Client: A loop tryptophan, followed by two glycines, stands out in this largely helical site on an archaeal core-binding (CB) domain-containing protein.

The target is: MAEEERKPFVEKCEAILDEFYDYLVDEKSLSERTANSHYQVIHIFNEFLARQTDVGDYSEVTKGIANTYFKQWYRRKVWGGPNIDRISITLKKFFLFLKEKKGIHNKKVLEE

My starting antibody Fv is: VH: EVQLLESGGDLIQPGGSLRLSCAASGVRLKHYFMSWVRQAPGKGLEWVSIIDYDGEAYYADSVKGRFTISRDNSKNTLYLQMHSLRAEDTAVYYCARNGYAFNLDVWGKGTTVTVSS VL: DIVMTQSPSFLSASVGDRVTITCRASQGIKFHLAWYQQKPGKAPKLLIQAADDLESGVPSRFSGSGSGTEFTLTISSLQPEDFATYYCQQLGTYPYTFGQGTKVEIK

The two are predicted to dock like this:
Amino acid sequence: MAEEERKPFVEKCEAILDEFYDYLVDEKSLSERTANSHYQVIHIFNEFLARQTDVGDYSEVTKGIANTYFKQWYRRKVWGGPNIDRISITLKKFFLFLKEKKGIHNKKVLEE
Amino acid sequence: EVQLLESGGDLIQPGGSLRLSCAASGVRLKHYFMSWVRQAPGKGLEWVSIIDYDGEAYYADSVKGRFTISRDNSKNTLYLQMHSLRAEDTAVYYCARNGYAFNLDVWGKGTTVTVSS
Amino acid sequence: DIVMTQSPSFLSASVGDRVTITCRASQGIKFHLAWYQQKPGKAPKLLIQAADDLESGVPSRFSGSGSGTEFTLTISSLQPEDFATYYCQQLGTYPYTFGQGTKVEIK
Repeated sequence: MAEEERKPFVEKCEAILDEFYDYLVDEKSLSERTANSHYQVIHIFNEFLARQTDVGDYSEVTKGIANTYFKQWYRRKVWGGPNIDRISITLKKFFLFLKEKKGIHNKKVLEE
Repeated sequence: EVQLLESGGDLIQPGGSLRLSCAASGVRLKHYFMSWVRQAPGKGLEWVSIIDYDGEAYYADSVKGRFTISRDNSKNTLYLQMHSLRAEDTAVYYCARNGYAFNLDVWGKGTTVTVSS
Repeated sequence: DIVMTQSPSFLSASVGDRVTITCRASQGIKFHLAWYQQKPGKAPKLLIQAADDLESGVPSRFSGSGSGTEFTLTISSLQPEDFATYYCQQLGTYPYTFGQGTKVEIK
């Protein structure tokens, strides 16, 4: 996809991310500090999807994208973000949120 | 759409004080490092200050002790409190959002501070 | 403080030219460098982050390269809208200093 065609996906992702933060604080009772750490990981994940992949919906995310390619890119490009060891925890919480609250299903990413 | 709008720039005498505001829309400031950058007339960009998620702040040596960056998350607004203003502080002041690599990915339109006798 | 030195400070070029701007850091900053474009009377605009990652919506004629202390911004075929001032910024260590700028003007 050309970069102009990806803008609607990016904007949708940003709105969903604010909903995820509110869900973590309001429904899951996480502290704002902890919820913000999850927010940062997903913000960076959304940037990765937009820059490094052709993904147009979260249901298209593969295990290779979410675990292998994202972590490789993160080590190289992210400065000052959350510890990389915590990424898998956040991605699991996020994809469960997508399933439960947004009706977006991706069994592949949730599998252990 | 993320937008940043600065205000509070004015003409002021040396030694005076001024507070700049930066109102954000389309984004919740509490999640981002935020910066102030200034540009004197006809000159280049100069980094002024940055504030992290937790309110810890860092400053350029030229403003340290005179300027204070802060924010009010309930108003979604960034501030720059300036004291002991000097002619050298005359500039357009931009607020900007830091991305995950600290690059400034969203900029306001700027507000002009003129310090003159 | 890390001093960022841009070369050239001023550049005269024609539409269609390949333009190269360099930025040199006084200490190693790995890939922690951004490039900005600024047109008169406007706020700067991010072009490139992390030395070589093109910002979304920026034309593909812009590219960045380099690491350590030497960095390059290239415009492969200069367009009328590219006449502007370009700044690099190091993001490795506080204070996050800018280069002095490179003004690109029509020949």

Consultant: Every structure here is predicted, and every binding outcome is inferred from those models rather than measured. Numbering is sequential along each chain. Binder residues carry VH or VL; the others, like that tryptophan, W79, are the target's.

Client: The first step combines VL F31->I and VL H32->R. The phenylalanine grazes R76, and the histidine rests on W79. True or false: predicted binding changes very little.

Consultant: False; it improves, making this the running best. VL I31 packs against K77 and W79, while VL R32 stays on W79. Fuller coverage of the tryptophan may help, though neither mutation is tested alone.

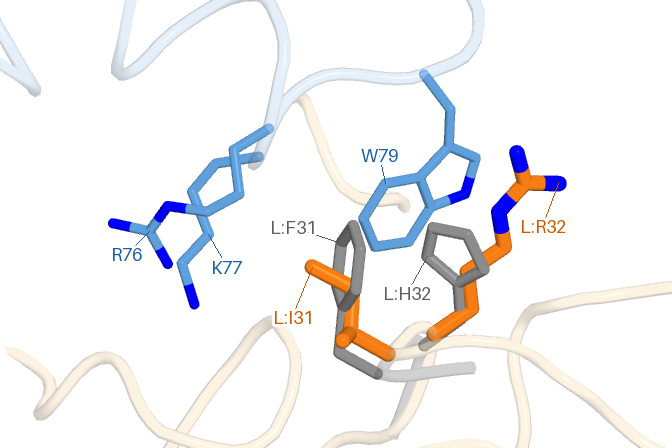
VL F31->I and VL H32->R beside R76, K77 and W79, with old side chains gray, new ones orange and target residues blue. The close-ups each come from a single predicted structure, whose polar contacts are dashed; the text follows the consensus of the predictions, so the two can differ.

Client: VH R28 touches D18 and forms a salt bridge with D22, while VH Y53 lies against Q40. Does VH R28->N with VH Y53->K make the binder stick better?

Consultant: No, predicted binding is worse. The asparagine finds no steady partner, and the lysine only brushes Q40. A short, neutral side chain probably cannot replace arginine at that acidic patch, though losing the ring may also matter.

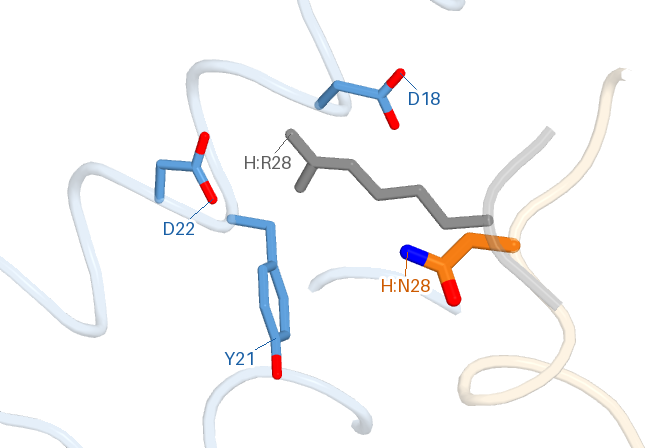
VH R28->N near D18, Y21 and D22.

Client: VL E55 forms a salt bridge with R51. Does VL E55->W bind more tightly than the running best?

Consultant: No, predicted binding is essentially unchanged, so glutamate stays. Tryptophan lies against R51, which gains a salt bridge with VL D53 and a hydrogen bond with VH Y100. These may offset the lost charge pair and VL I31's lost packing.

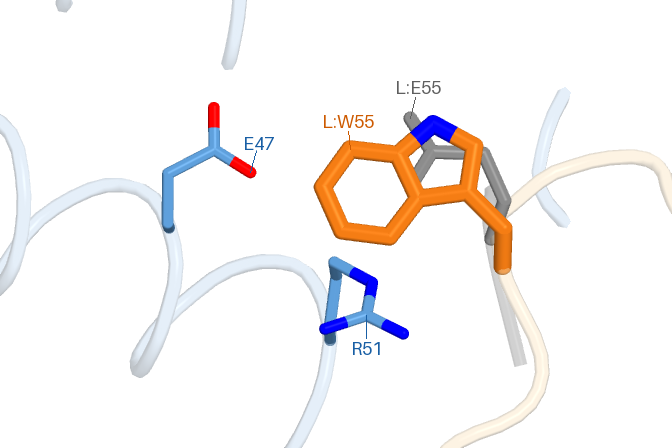
VL E55->W near E47 and R51.

Client: VH K30 contacts Y21, and VL S56 contacts E3. Is VH K30->R with VL S56->G expected to enhance or reduce affinity?

Consultant: Expected to reduce it greatly. The arginine reaches N36, Y39 and Q40, but the pose shifts: VH R28 leaves D18 and D22, and VH H31 leaves Y21. The glycine loses E3. The new contacts apparently cannot repay those losses.

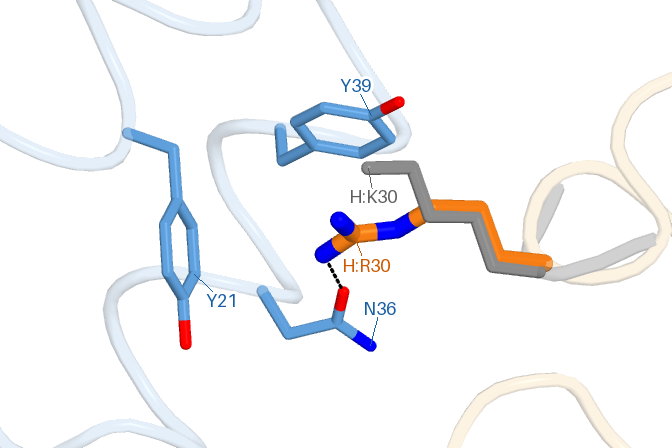
VH K30->R near Y21, N36 and Y39, with the old binder overlaid on the new pose.

Client: VH D54 pairs with R33, and VL I31 sits against K77 and W79. True or false: VH D54->T with VL I31->D makes little difference.

Consultant: False; predicted binding deteriorates sharply. Threonine loses the R33 salt bridge, while the new aspartate forms one with K77 in place of isoleucine's packing. Either loss could be responsible.

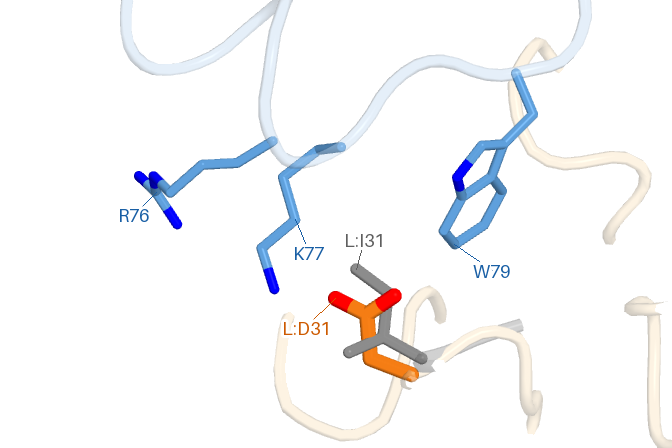
VL I31->D near R76, K77 and W79.

Client: Does VH Y53->N with VL I31->R help the binder stick? The tyrosine meets Q40, and the isoleucine meets K77 and W79.

Consultant: No, predicted binding is far worse. The model settles on no reliable pose, so contacts cannot explain it. Repulsion between the new arginine and R76 or K77 is only a guess.

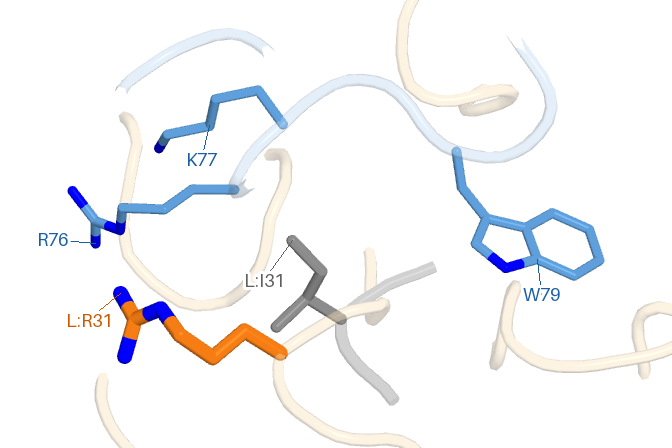
VL I31->R with R76, K77 and W79.

Client: VL D52 makes a salt bridge with K77. Does the VL D52->P variant bind more tightly?

Consultant: No; modelled binding is weaker. Proline only skims K77. Losing the charge pair is the likely cost, and proline may also constrain the loop.

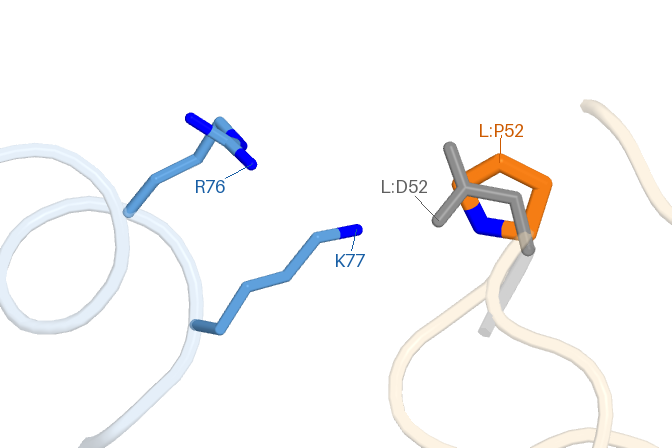
VL D52->P near R76 and K77.

Client: VH Y100, in CDR-H3, nestles against I44, E47, W73 and V78. Should VH Y100->F enhance or reduce affinity?

Consultant: The prediction is a large reduction. Phenylalanine keeps those neighbors, adding H43 and a backbone hydrogen bond with W79. However, VH R28 loses D18 and D22, and VH Y32 loses its hydrogen bond to Y39. The VH Y100 hydroxyl may help seat the whole binder.

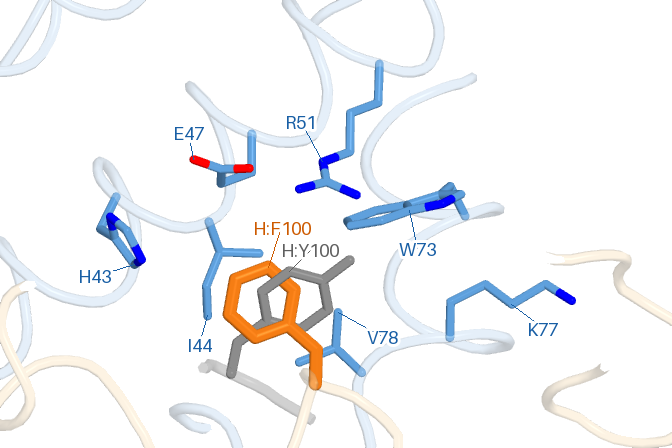
VH Y100->F among H43, I44, E47, R51, W73 and V78.

Client: VH H31 touches Y21 and Y39 and hydrogen-bonds to N36 and, through backbone, Q40. Framework residue VL Q49 grazes R51. True or false: VH H31->L with VL Q49->W changes little.

Consultant: False; computed binding deteriorates badly. Leucine lies against Y39 and H43 without those hydrogen bonds, while tryptophan meets K77 and VL I31 loses it. Histidine's combination of ring and polarity is probably missed, but the bulky tryptophan may share the blame.

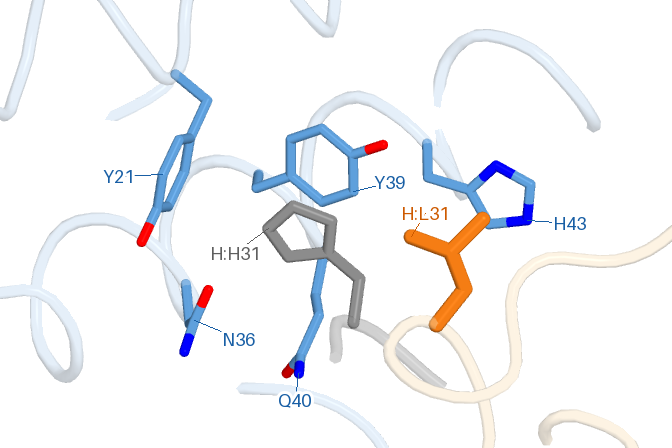
VH H31->L near Y21, N36, Y39, Q40 and H43.

Client: VH F33, in CDR-H1, has no lasting target contact. Does VH F33->H make the binder stick better?

Consultant: Yes, predicted binding improves, and the mutation joins the running best. Histidine hydrogen-bonds to the G80 backbone. Glycine leaves its backbone accessible, which plausibly suits a polar ring.

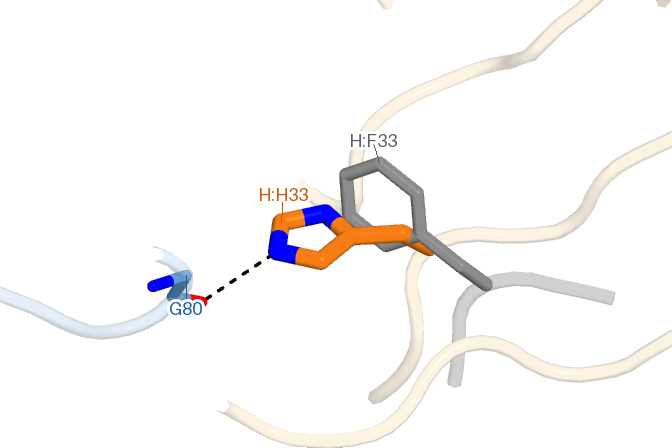
VH F33->H beside G80.

Client: VH Y53 rests on Q40, and VL L91 makes a backbone hydrogen bond to W79. Is binding tighter with VH Y53->R and VL L91->G?

Consultant: No; it is predicted to be weaker. Arginine keeps Q40 and adds a hydrogen bond to the G80 backbone, while glycine preserves the bond to W79. The contacts leave this decline unexplained.

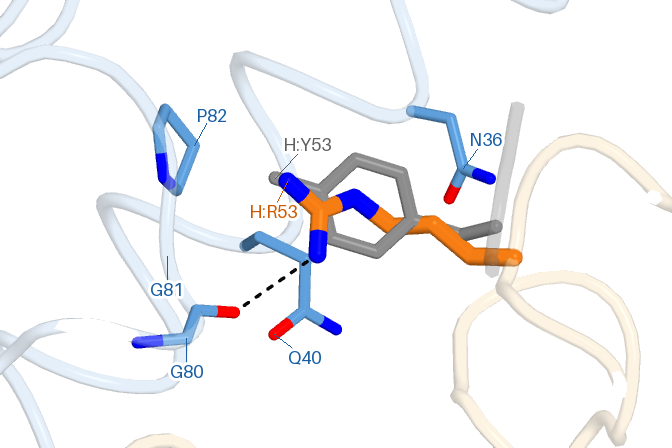
VH Y53->R near N36, Q40, G80 and G81.

Client: VH Y32 hydrogen-bonds to Y39 and touches H43, while VH A101 touches W79. Is VH Y32->F with VH A101->N expected to enhance or reduce affinity?

Consultant: Expected to enhance it, so both carry forward. Phenylalanine packs against Y39 and H43. Asparagine stays against W79 and hydrogen-bonds to the backbone of K77, W79 and G80, although VH H33 loses its G80 bond. An amide seems well matched to that loop, but either mutation could supply the gain.

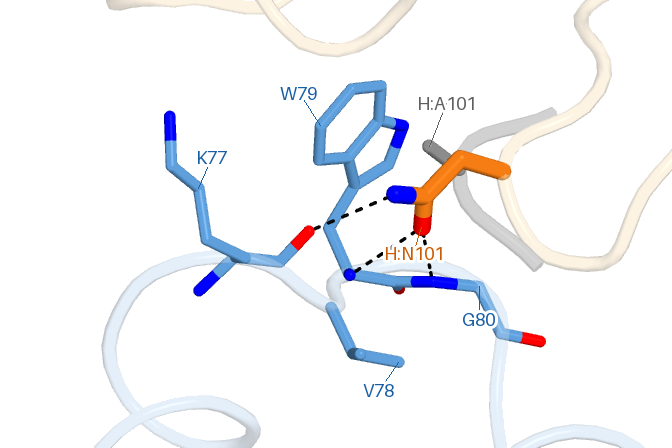
VH A101->N beside K77, V78, W79 and G80.

Client: VL D53 pairs with R51 and hydrogen-bonds to Q52, while VL G92 has no steady partner. True or false: VL D53->E with VL G92->W changes little.

Consultant: True in the predictions, so the running best stands. Glutamate instead hydrogen-bonds to W73 and lies against W73 and K77, perhaps an even trade. The new tryptophan makes no lasting contact.

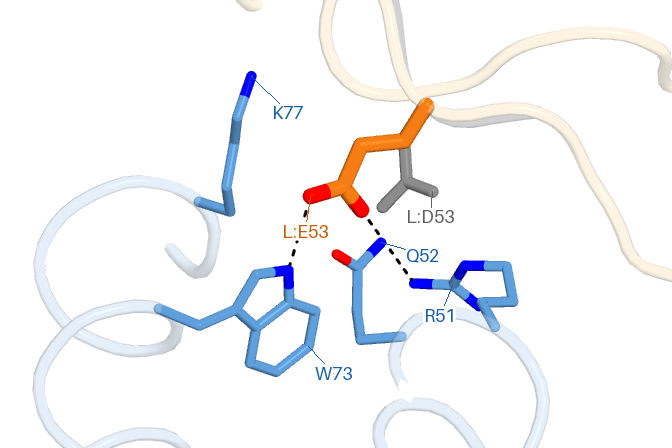
VL D53->E near R51, Q52, W73 and K77.

Client: Does VL I31->L with VL D53->L improve binding? The isoleucine covers K77 and W79, and the aspartate holds R51 and Q52.

Consultant: No, predicted binding stays roughly where it is, and neither is kept. VL L31 only brushes R76, K77 and W79, while VL L53 settles against W73 and K77. That nonpolar packing may compensate for the losses.

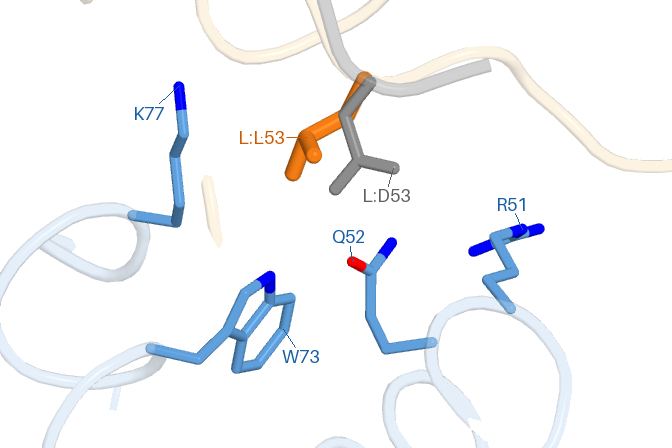
VL D53->L near R51, Q52, W73 and K77.

Client: VH Y53 contacts Q40. VH Y100 contacts I44, E47, W73 and V78, and now hydrogen-bonds to R51. Does VH Y53->G with VH Y100->D bind more tightly?

Consultant: No; predicted binding is far weaker. Glycine loses Q40, and aspartate keeps only I44. Removing both rings probably costs much packing, and the new negative charge may be unwelcome near E47.

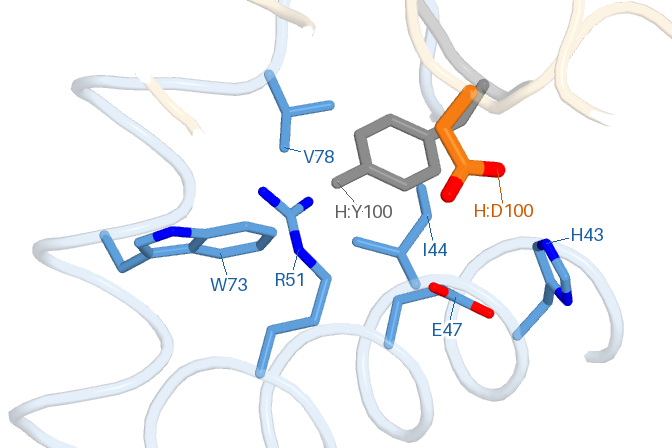
VH Y100->D among H43, I44, E47, R51, W73 and V78.

Client: Which design comes out best overall?

Consultant: The one carrying VL F31->I, VL H32->R, VH F33->H, VH Y32->F and VH A101->N. It is predicted to bind far better than the start, with a confidently modelled interface.

Its sequence is: VH: EVQLLESGGDLIQPGGSLRLSCAASGVRLKHFHMSWVRQAPGKGLEWVSIIDYDGEAYYADSVKGRFTISRDNSKNTLYLQMHSLRAEDTAVYYCARNGYNFNLDVWGKGTTVTVSS VL: DIVMTQSPSFLSASVGDRVTITCRASQGIKIRLAWYQQKPGKAPKLLIQAADDLESGVPSRFSGSGSGTEFTLTISSLQPEDFATYYCQQLGTYPYTFGQGTKVEIK

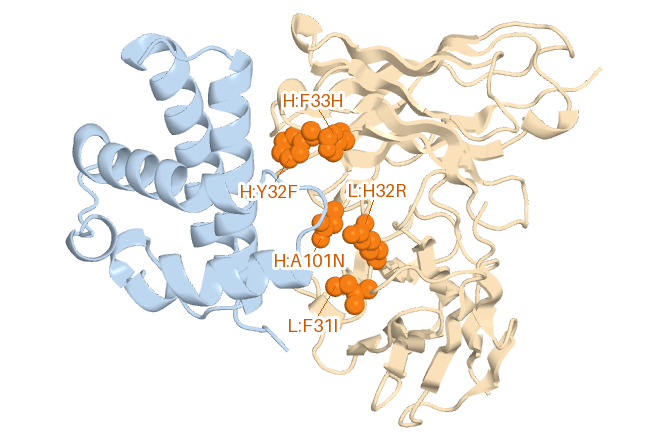
The final complex, with the target pale blue, the binder pale orange and side chains that differ from the start as orange spheres.

Client: What does this target want from a binder?

Consultant: The predictions favor surrounding W79 with packing partners, here VL I31, VL R32 and VH F102, while offering hydrogen bonds to its loop's backbone, as VH H33 or VH N101 can. Against I44, E47, W73 and V78, they favor tyrosine at VH 100, where even phenylalanine fares poorly. Along the helix from N36 to H43, they lean toward rings at VH 31, 32 and 53, though that evidence comes from paired mutations.

They also favor complementary charges: VL D52 for K77 and, less directly tested, VH R28 for D22 and VH D54 for R33. VL 53 and VL 55 appear more tolerant, since packing seems able to replace their salt bridges. The models argue against stripping the contacting rings, dropping a charge pair without compensation, or gaining local contacts at the price of pulling VH R28 off its acidic patch.